Side-chain replacements in a nanobody against Microcella ribonuclease P protein

A loop proline stood out in this site on the ribonuclease P protein component from Microcella, with several side chains of the starting nanobody gathered around its ring. All structures and binding outcomes here came from computation, and none from experiment.

Target sequence: MLARAHRVRSGSDFRETMRRGRKTANPTAVVYARSGEETAPVRFGIIVSKAVGGAVVRNRIKRRVRAICANVAPSIPAGTAVVIRMLPAAAEVSWDTLREQLTTTIRRAVNA

Starting nanobody: EVQLVESGGGLVQAGGSLRLSCVASGIASKLKAMAWYRQPPGNERDWVATIARNGIQEADSVKGRFTVSRDNAKNTLYLQMNSLEPEDTATYYCWDIKRNIWGQGTLVTVSS

Modelled complex:
């Protein structure tokens, strides 16, 4: 479960991360990562538009992505903001494929 | 058993065009989510484009130049590559996202 302190909270923080962050993509997601103050925890924002599917599908994807974020967070430098925009193929992949591809893509965006 | 075979690669001058094909054999049902990746010499595989039920996505480096499409009657995925640059030199692979199956690749060389 992704803790509340690890969530991107403001619309401006979302926009700044997507505008200025390093961008990496795979078939299921576009990931943006931006460095920040080292005293702040790692923060994740998750965007799942209606293009991905209906409400049940989108909520399932959000839960899966939050679990992935919680797992990868300890390996990401403090102060980093990560925004993840899910793409339509996310509704068609297995859990194992989503987990592997998103973990890799998050790490690439952070280290780019 | 599903197999993916890419073809259409070759040598082309910068500014030129190529059309790659990826034929899927052994599929009883139509293709769903498919992707193109490429591996430049000495580098890791990079995502190029995805076609899924709910949309098409392209990497920023190829937007406006490459177009992914498919012909479900022929179980064939296409990549139309225009305005080729030397940086597009790579082995191109197709990937069946749901089945997690990769083709063997087709080499594209773009000379300056």
């Amino acid at each position: 479960m992704l803790a509340r302190a690890h969530r991107v909270r403001s619309g401006s923080d979302f926009r700044e991360t997507m505008r200025r962050g390093r961008k990496t993509a795979n078939p299921t997601a576009v990931v943006y990562a931006r460095s920040g103050e080292e005293t702040a925890p790692v923060r994740f924002g998750i965007i799942v538009s209606k293009a991905v599917g209906g409400a049940v599908v989108r909520n399932r994807i959000k839960r899966r992505v939050r679990a992935i974020c919680a797992n990868v967070a300890p390996s990401i430098p403090a102060g980093t903001a990560v925004v993840i925009r899910m793409l339509p193929a996310a509704a068609e992949v297995s859990w194992d494929t989503l987990r592997e591809q998103l973990t890799t893509t998050i790490r690439r965006a952070v280290n780019a | 058993e599903v197999q993916l075979v890419e073809s259409g690669g070759g040598l082309v001058q910068a500014g030129g065009s190529l059309r790659l094909s990826c034929v899927a054999s052994g599929i009883a049902s139509k293709l769903k989510a498919m992707a193109w990746y490429r591996q430049p010499p000495g580098n890791e595989r990079d995502w190029v484009a995805t076609i899924a039920r709910n949309g098409i996505q392209e990497a920023d480096s190829v937007k406006g130049r490459f177009t992914v499409s498919r012909d479900n009657a022929k179980n064939t995925l296409y990549l139309q590559m225009n305005s080729l640059e030397p940086e597009d030199t790579a082995t191109y692979y197709c990937w069946d996202i749901k089945r997690n199956i990769w083709g063997q690749g087709t080499l594209v060389t773009v000379s300056s």

Numbering runs sequentially along each chain, without an antibody scheme. That proline, target P27, was met by binder Y37, W47, T50, W95 and I97. The binder's CDR2 lay along target L87, P88, A89 and E92, while framework E44 and D60 formed salt bridges with target R108 and K23. Each mutant was compared with its parent, the best design at that point.

1. A33G+A52F had a negative predicted effect. In the parent, CDR1 residue A33 had rested against target E92 and hydrogen-bonded to it through the backbone, while A52 in CDR2 touched target A89. The mutant could not be placed reliably. Phenylalanine may have crowded a close approach, or glycine may have loosened CDR1, but the pair did not separate these possibilities.

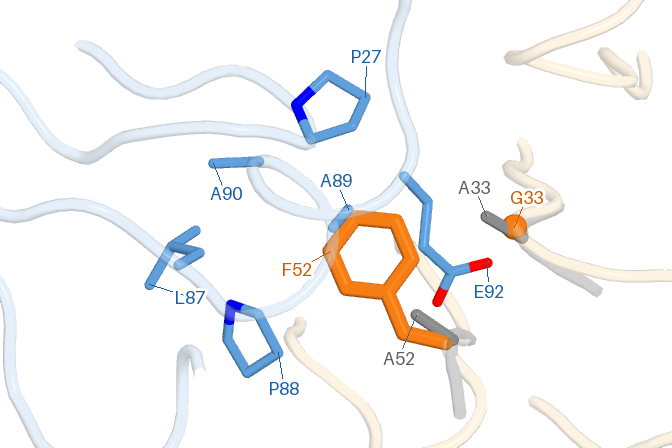
A33G+A52F laid onto the parent's pose near target P88, A89 and E92, with old side chains gray, new ones orange and target residues blue. Dashes in these pictures mark polar contacts in a single prediction; the text counts only contacts that most of the models share.

2. For A35T+I97R, the predicted effect was strongly negative. Binder A35 in CDR1 had only grazed target P27, and I97 in CDR3 had made nonpolar contact with target P27 and V93. No dependable complex emerged. Both replacements brought polar groups to a hydrophobic patch, where shedding water would probably be costly, especially for arginine.

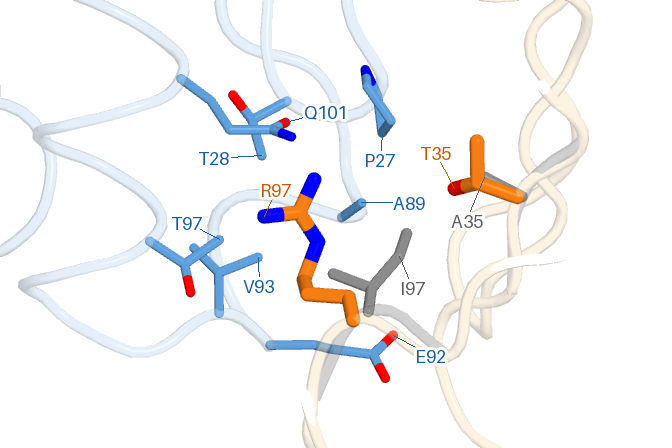
A35T+I97R laid onto the parent's pose near target P27, E92 and V93.

3. A35L+R53P also gave a large negative effect in the prediction, with the binding mode left uncertain. Leucine added bulk beside target P27. In CDR2, R53 had leaned on target E92 and made a backbone hydrogen bond to it. Proline has no amide hydrogen to donate and restricts loop shape, so either replacement could have been responsible.

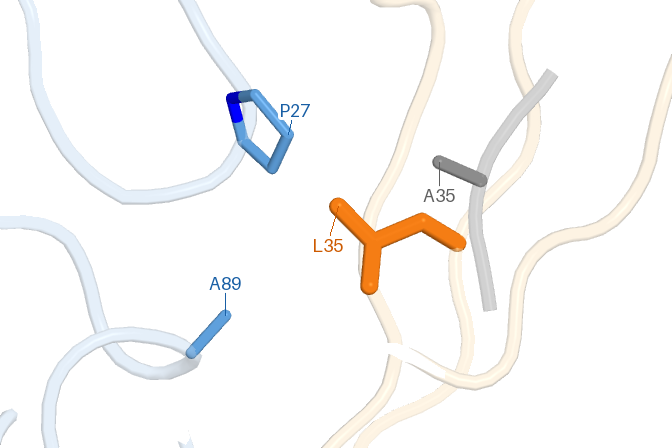
A35L with target P27 and A89.

4. The predicted effect of A52D+W95L was strongly negative. Binder W95 in CDR3 had spanned target P27, T97 and Q101, a surface that leucine would struggle to cover. Aspartate put a charge where A52 had met the methyl group of target A89, not far from acidic E92. Both were plausible reasons why the model found no convincing arrangement.

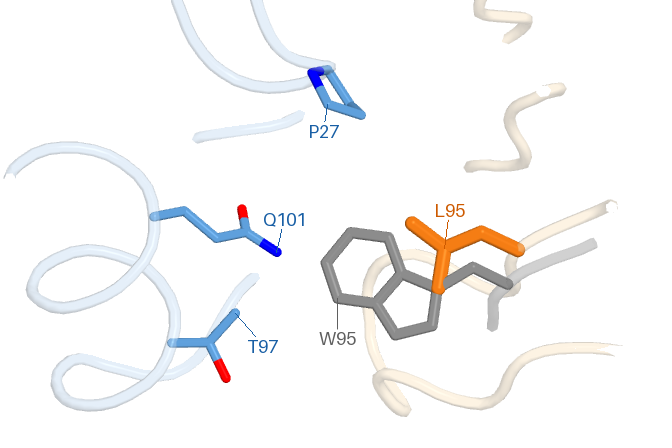
W95L with target P27, T97 and Q101.

5. N54F was essentially neutral in its predicted effect, so the parent was kept. The CDR2 asparagine had touched target P88, and phenylalanine reached A89 as well. Binder R45 gained a backbone hydrogen bond to target R108, but binder A33 lost its hold on E92 and A52 its contact with A89. The gains and losses apparently cancelled.

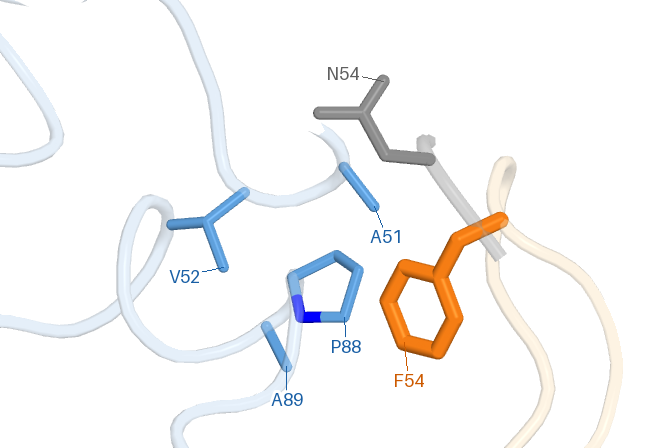
N54F with target A51, V52, P88 and A89.

6. With G55L+I97Y, the predicted effect was negative by a wide margin, and the mutant had no trustworthy placement. Binder G55 in CDR2 had made no lasting contact, whereas I97 had sat against target P27 and V93. Tyrosine may have been awkward in that space, or leucine may have disturbed a turn that relied on glycine's flexibility.

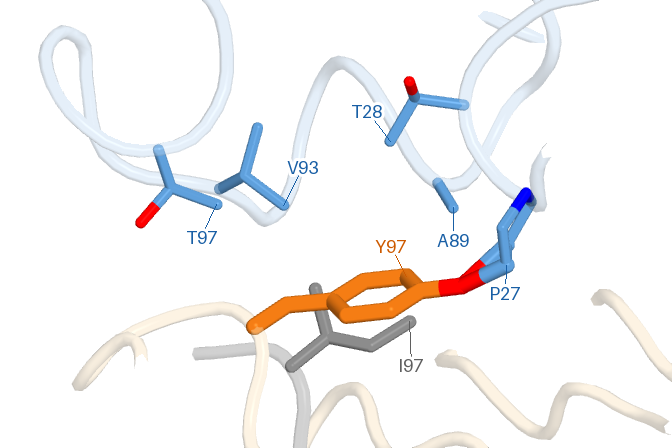
I97Y with target P27, T28, A89, V93 and T97.

7. G55I had a large positive predicted effect and became the new parent. Where glycine had offered no side chain, isoleucine nestled against target A51 and P88, and binder A52 also came to touch P88. Binder R53 lost its backbone hydrogen bond to E92, and N54 left P88. Covering this nonpolar patch seemed to outweigh those losses. The result also showed that glycine was dispensable here.

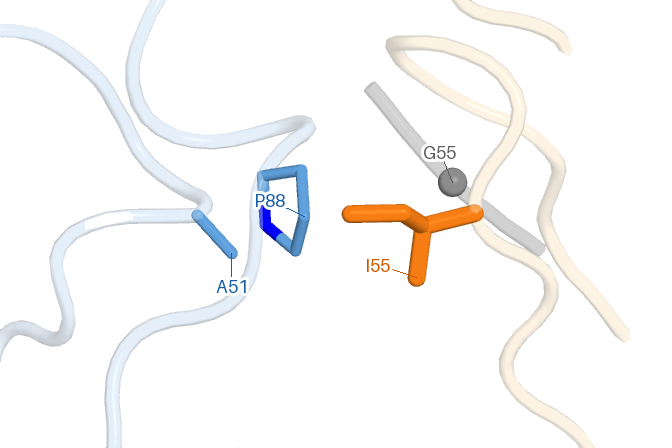
G55I with target A51 and P88.

8. Q57L+W95S produced a strongly negative predicted effect. In CDR2, Q57 had lain against target L87, which would seem a reasonable neighbor for leucine. Serine, however, removed the broad ring of binder W95 from the P27 region, and the complex could no longer be modelled with confidence. Losing tryptophan was the likelier cause, as in mutant 4, although it was never tested alone.

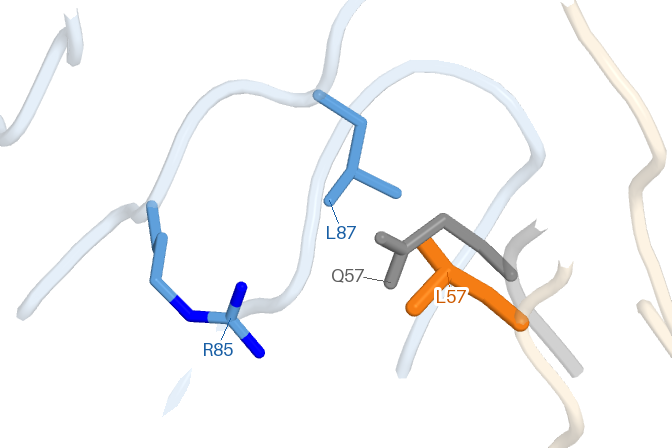
Q57L with target R85 and L87.

9. A35V+I97Y was negative in predicted effect, despite a wider set of contacts. Valine kept the contact of binder A35 with target P27. In this parent I97 had touched only target V93, while tyrosine also reached P27, A89, T97 and Q101 and hydrogen-bonded to T28 and Q101. Binder Y37 gained a hydrogen bond to Q101 too, but binder T50 and W95 both came off P27. The added bulk may have displaced residues that already fitted the proline well.

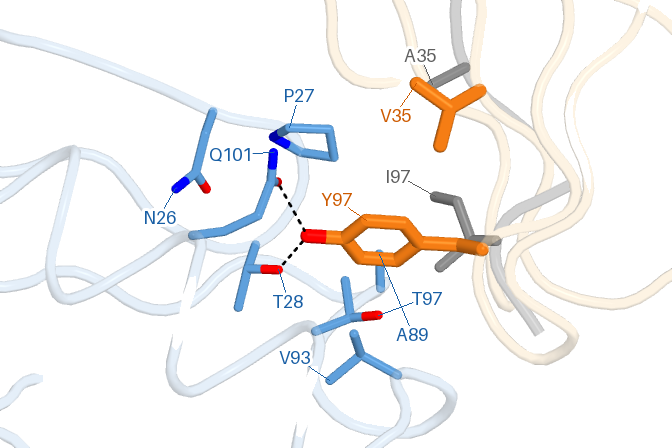
A35V+I97Y with target P27, T28, V93, T97 and Q101.

10. The prediction for R53E+K98R showed a negative effect. Binder R53 had been lying against target V52 and P88, and the glutamate instead put a like charge near target E92. In CDR3, R98 settled against E92, which lysine had only brushed, and binder K32 gained a salt bridge to it. The backbone hydrogen bond from binder A33 and the bridge between binder E44 and target R108 both disappeared. Repulsion between the glutamates was a plausible cause.

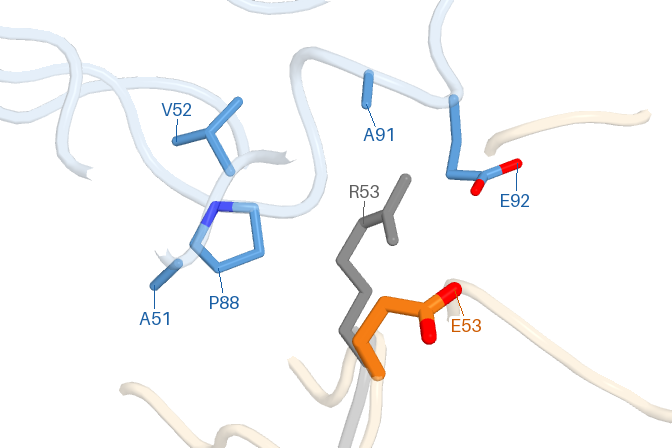
R53E with target V52, P88 and E92.

11. K98R alone left predicted binding about unchanged and was not kept. Arginine turned a glancing contact with target E92 into a closer one with a salt bridge, and binder I97 also reached E92, but A33 lost its backbone hydrogen bond there. One polar interaction seemed to have been traded for another. This pointed to R53E as the harmful part of mutant 10.

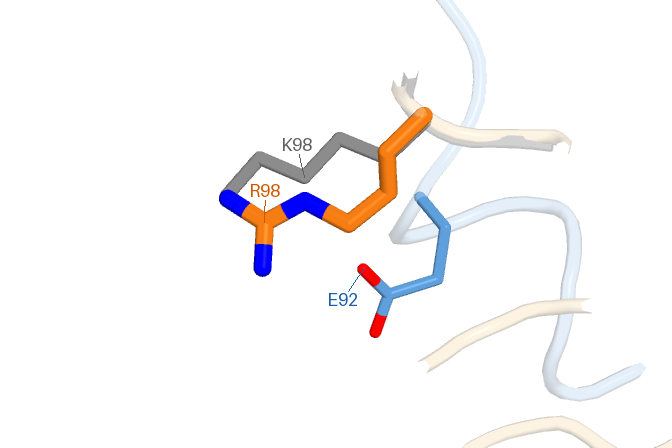
K98R with target E92.

12. A33R had a strongly negative predicted effect on its own. The binder's alanine had fitted against target A89 and E92, with its backbone hydrogen-bonded to the latter. With arginine, no reliable binding mode remained. An opposite charge might look attractive beside E92, but this position probably lay too close to the target to hold a long side chain.

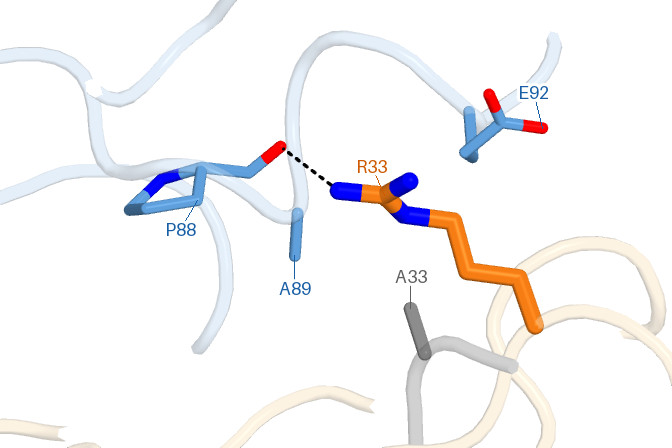
A33R with target P88, A89 and E92.

13. For I56T+K98R the predicted effect was positive, and both replacements were carried forward. Binder position 56 in CDR2 had no persistent target contact as either residue, and R98 only skimmed target E92 in this model, as lysine had. Since K98R alone had been neutral, the gain appeared to require I56T, by itself or in combination. The contacts did not explain it.

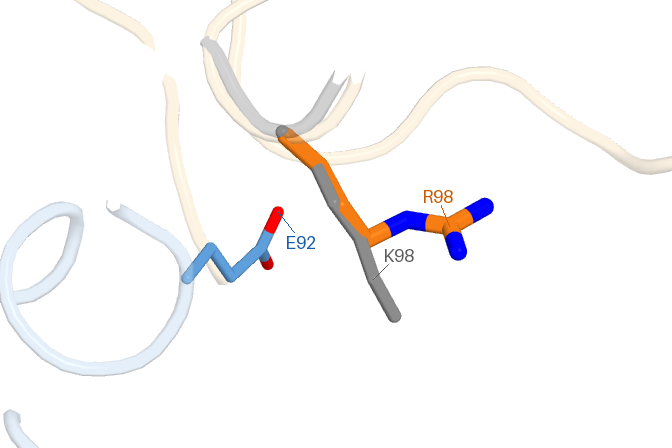
K98R with target E92.

14. A52V+I97A gave a positive predicted effect and became the parent. The binder's new valine kept alanine's contacts with target P88 and A89 and extended to E92. Binder A97 only grazed E92 and V93, but W95 now reached V93, and R53 formed a salt bridge with E92. Binder A33 lost its A89 contact and its backbone hydrogen bond, and R53 left target V52. Modest growth in CDR2 and trimming in CDR3 may have let the surfaces settle together, though neither replacement could be credited separately.

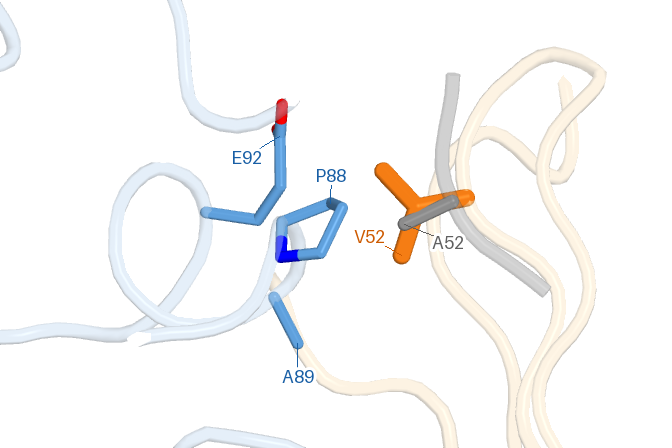
A52V with target P88, A89 and E92.

15. A97R was strongly negative in its predicted effect. The binder's alanine had sat lightly against target E92 and V93, and arginine left the model without a credible complex. Proximity to E92 apparently could not pay for a long, charged side chain beside the hydrophobic patch. This suggested that arginine alone could have accounted for mutant 2.

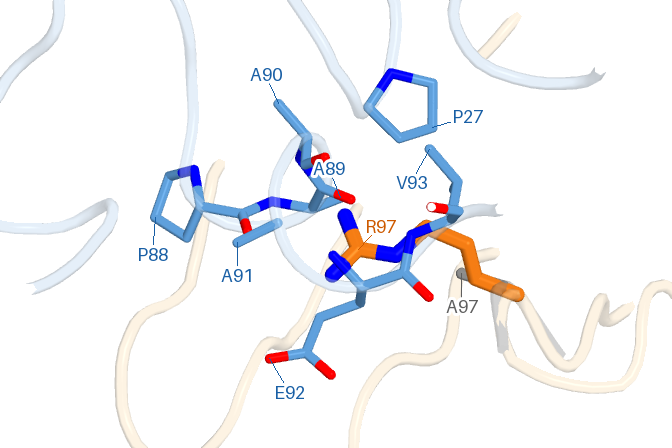
A97R laid onto the parent's pose near target P27, E92 and V93.

16. T50R+V52A had a large negative effect on predicted binding, and its placement was unresolved. In CDR2, T50 had rested on target P27, and binder V52 had covered P88, A89 and E92. Alanine at 52 had been compatible with earlier parents, so crowding of the proline by arginine was the more likely problem, with the loss of valine perhaps adding to it.

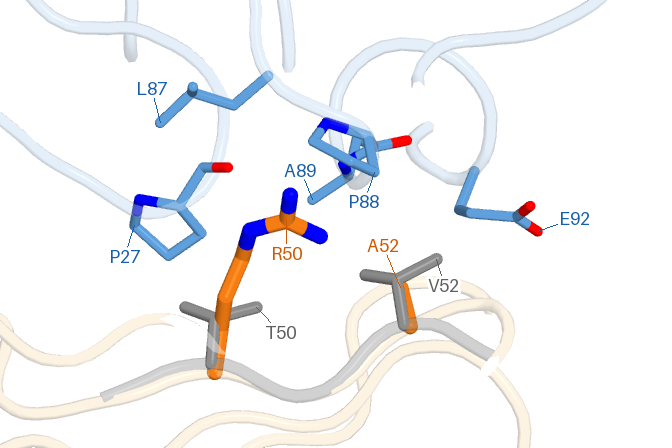
T50R+V52A laid onto the parent's pose near target P27, P88, A89 and E92.

The best design overall was mutant 14, carrying A52V+G55I+I56T+I97A+K98R. Its predicted binding was far better than that of the start, and its interface was modelled with confidence.

Final nanobody: EVQLVESGGGLVQAGGSLRLSCVASGIASKLKAMAWYRQPPGNERDWVATIVRNITQEADSVKGRFTVSRDNAKNTLYLQMNSLEPEDTATYYCWDARRNIWGQGTLVTVSS

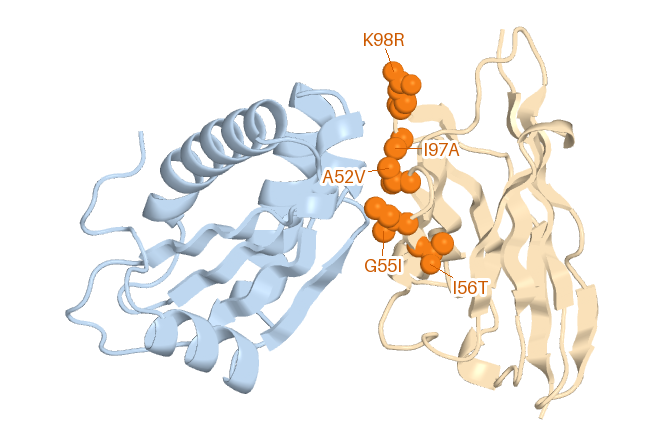
The final complex, with the target pale blue, the binder pale orange and side chains that differ from the start shown as orange spheres.

The predictions favored a close, largely nonpolar fit around target P27, supplied by binder Y37, W47, T50 and W95, with the last also covering target V93 and T97. On the patch formed by target A51, P88 and A89, they favored branched hydrophobic side chains: isoleucine at binder 55, the clearest single gain, and valine at 52, which arrived together with alanine at 97. Binder Q57 covered target L87. In the final model, target E92 formed salt bridges with binder K32, R53 and R98, while binder E44 and D60 paired with target R108 and K23. Threonine at binder 56 was favored without a visible contact.

The predictions argued against arginine at binder 33 or 97, where alanine served well, and against an acidic residue at 53. On the weaker evidence of paired replacements, they also disfavored shrinking W95, enlarging A35 or T50, tyrosine at 97, and an aromatic or acidic residue at 52.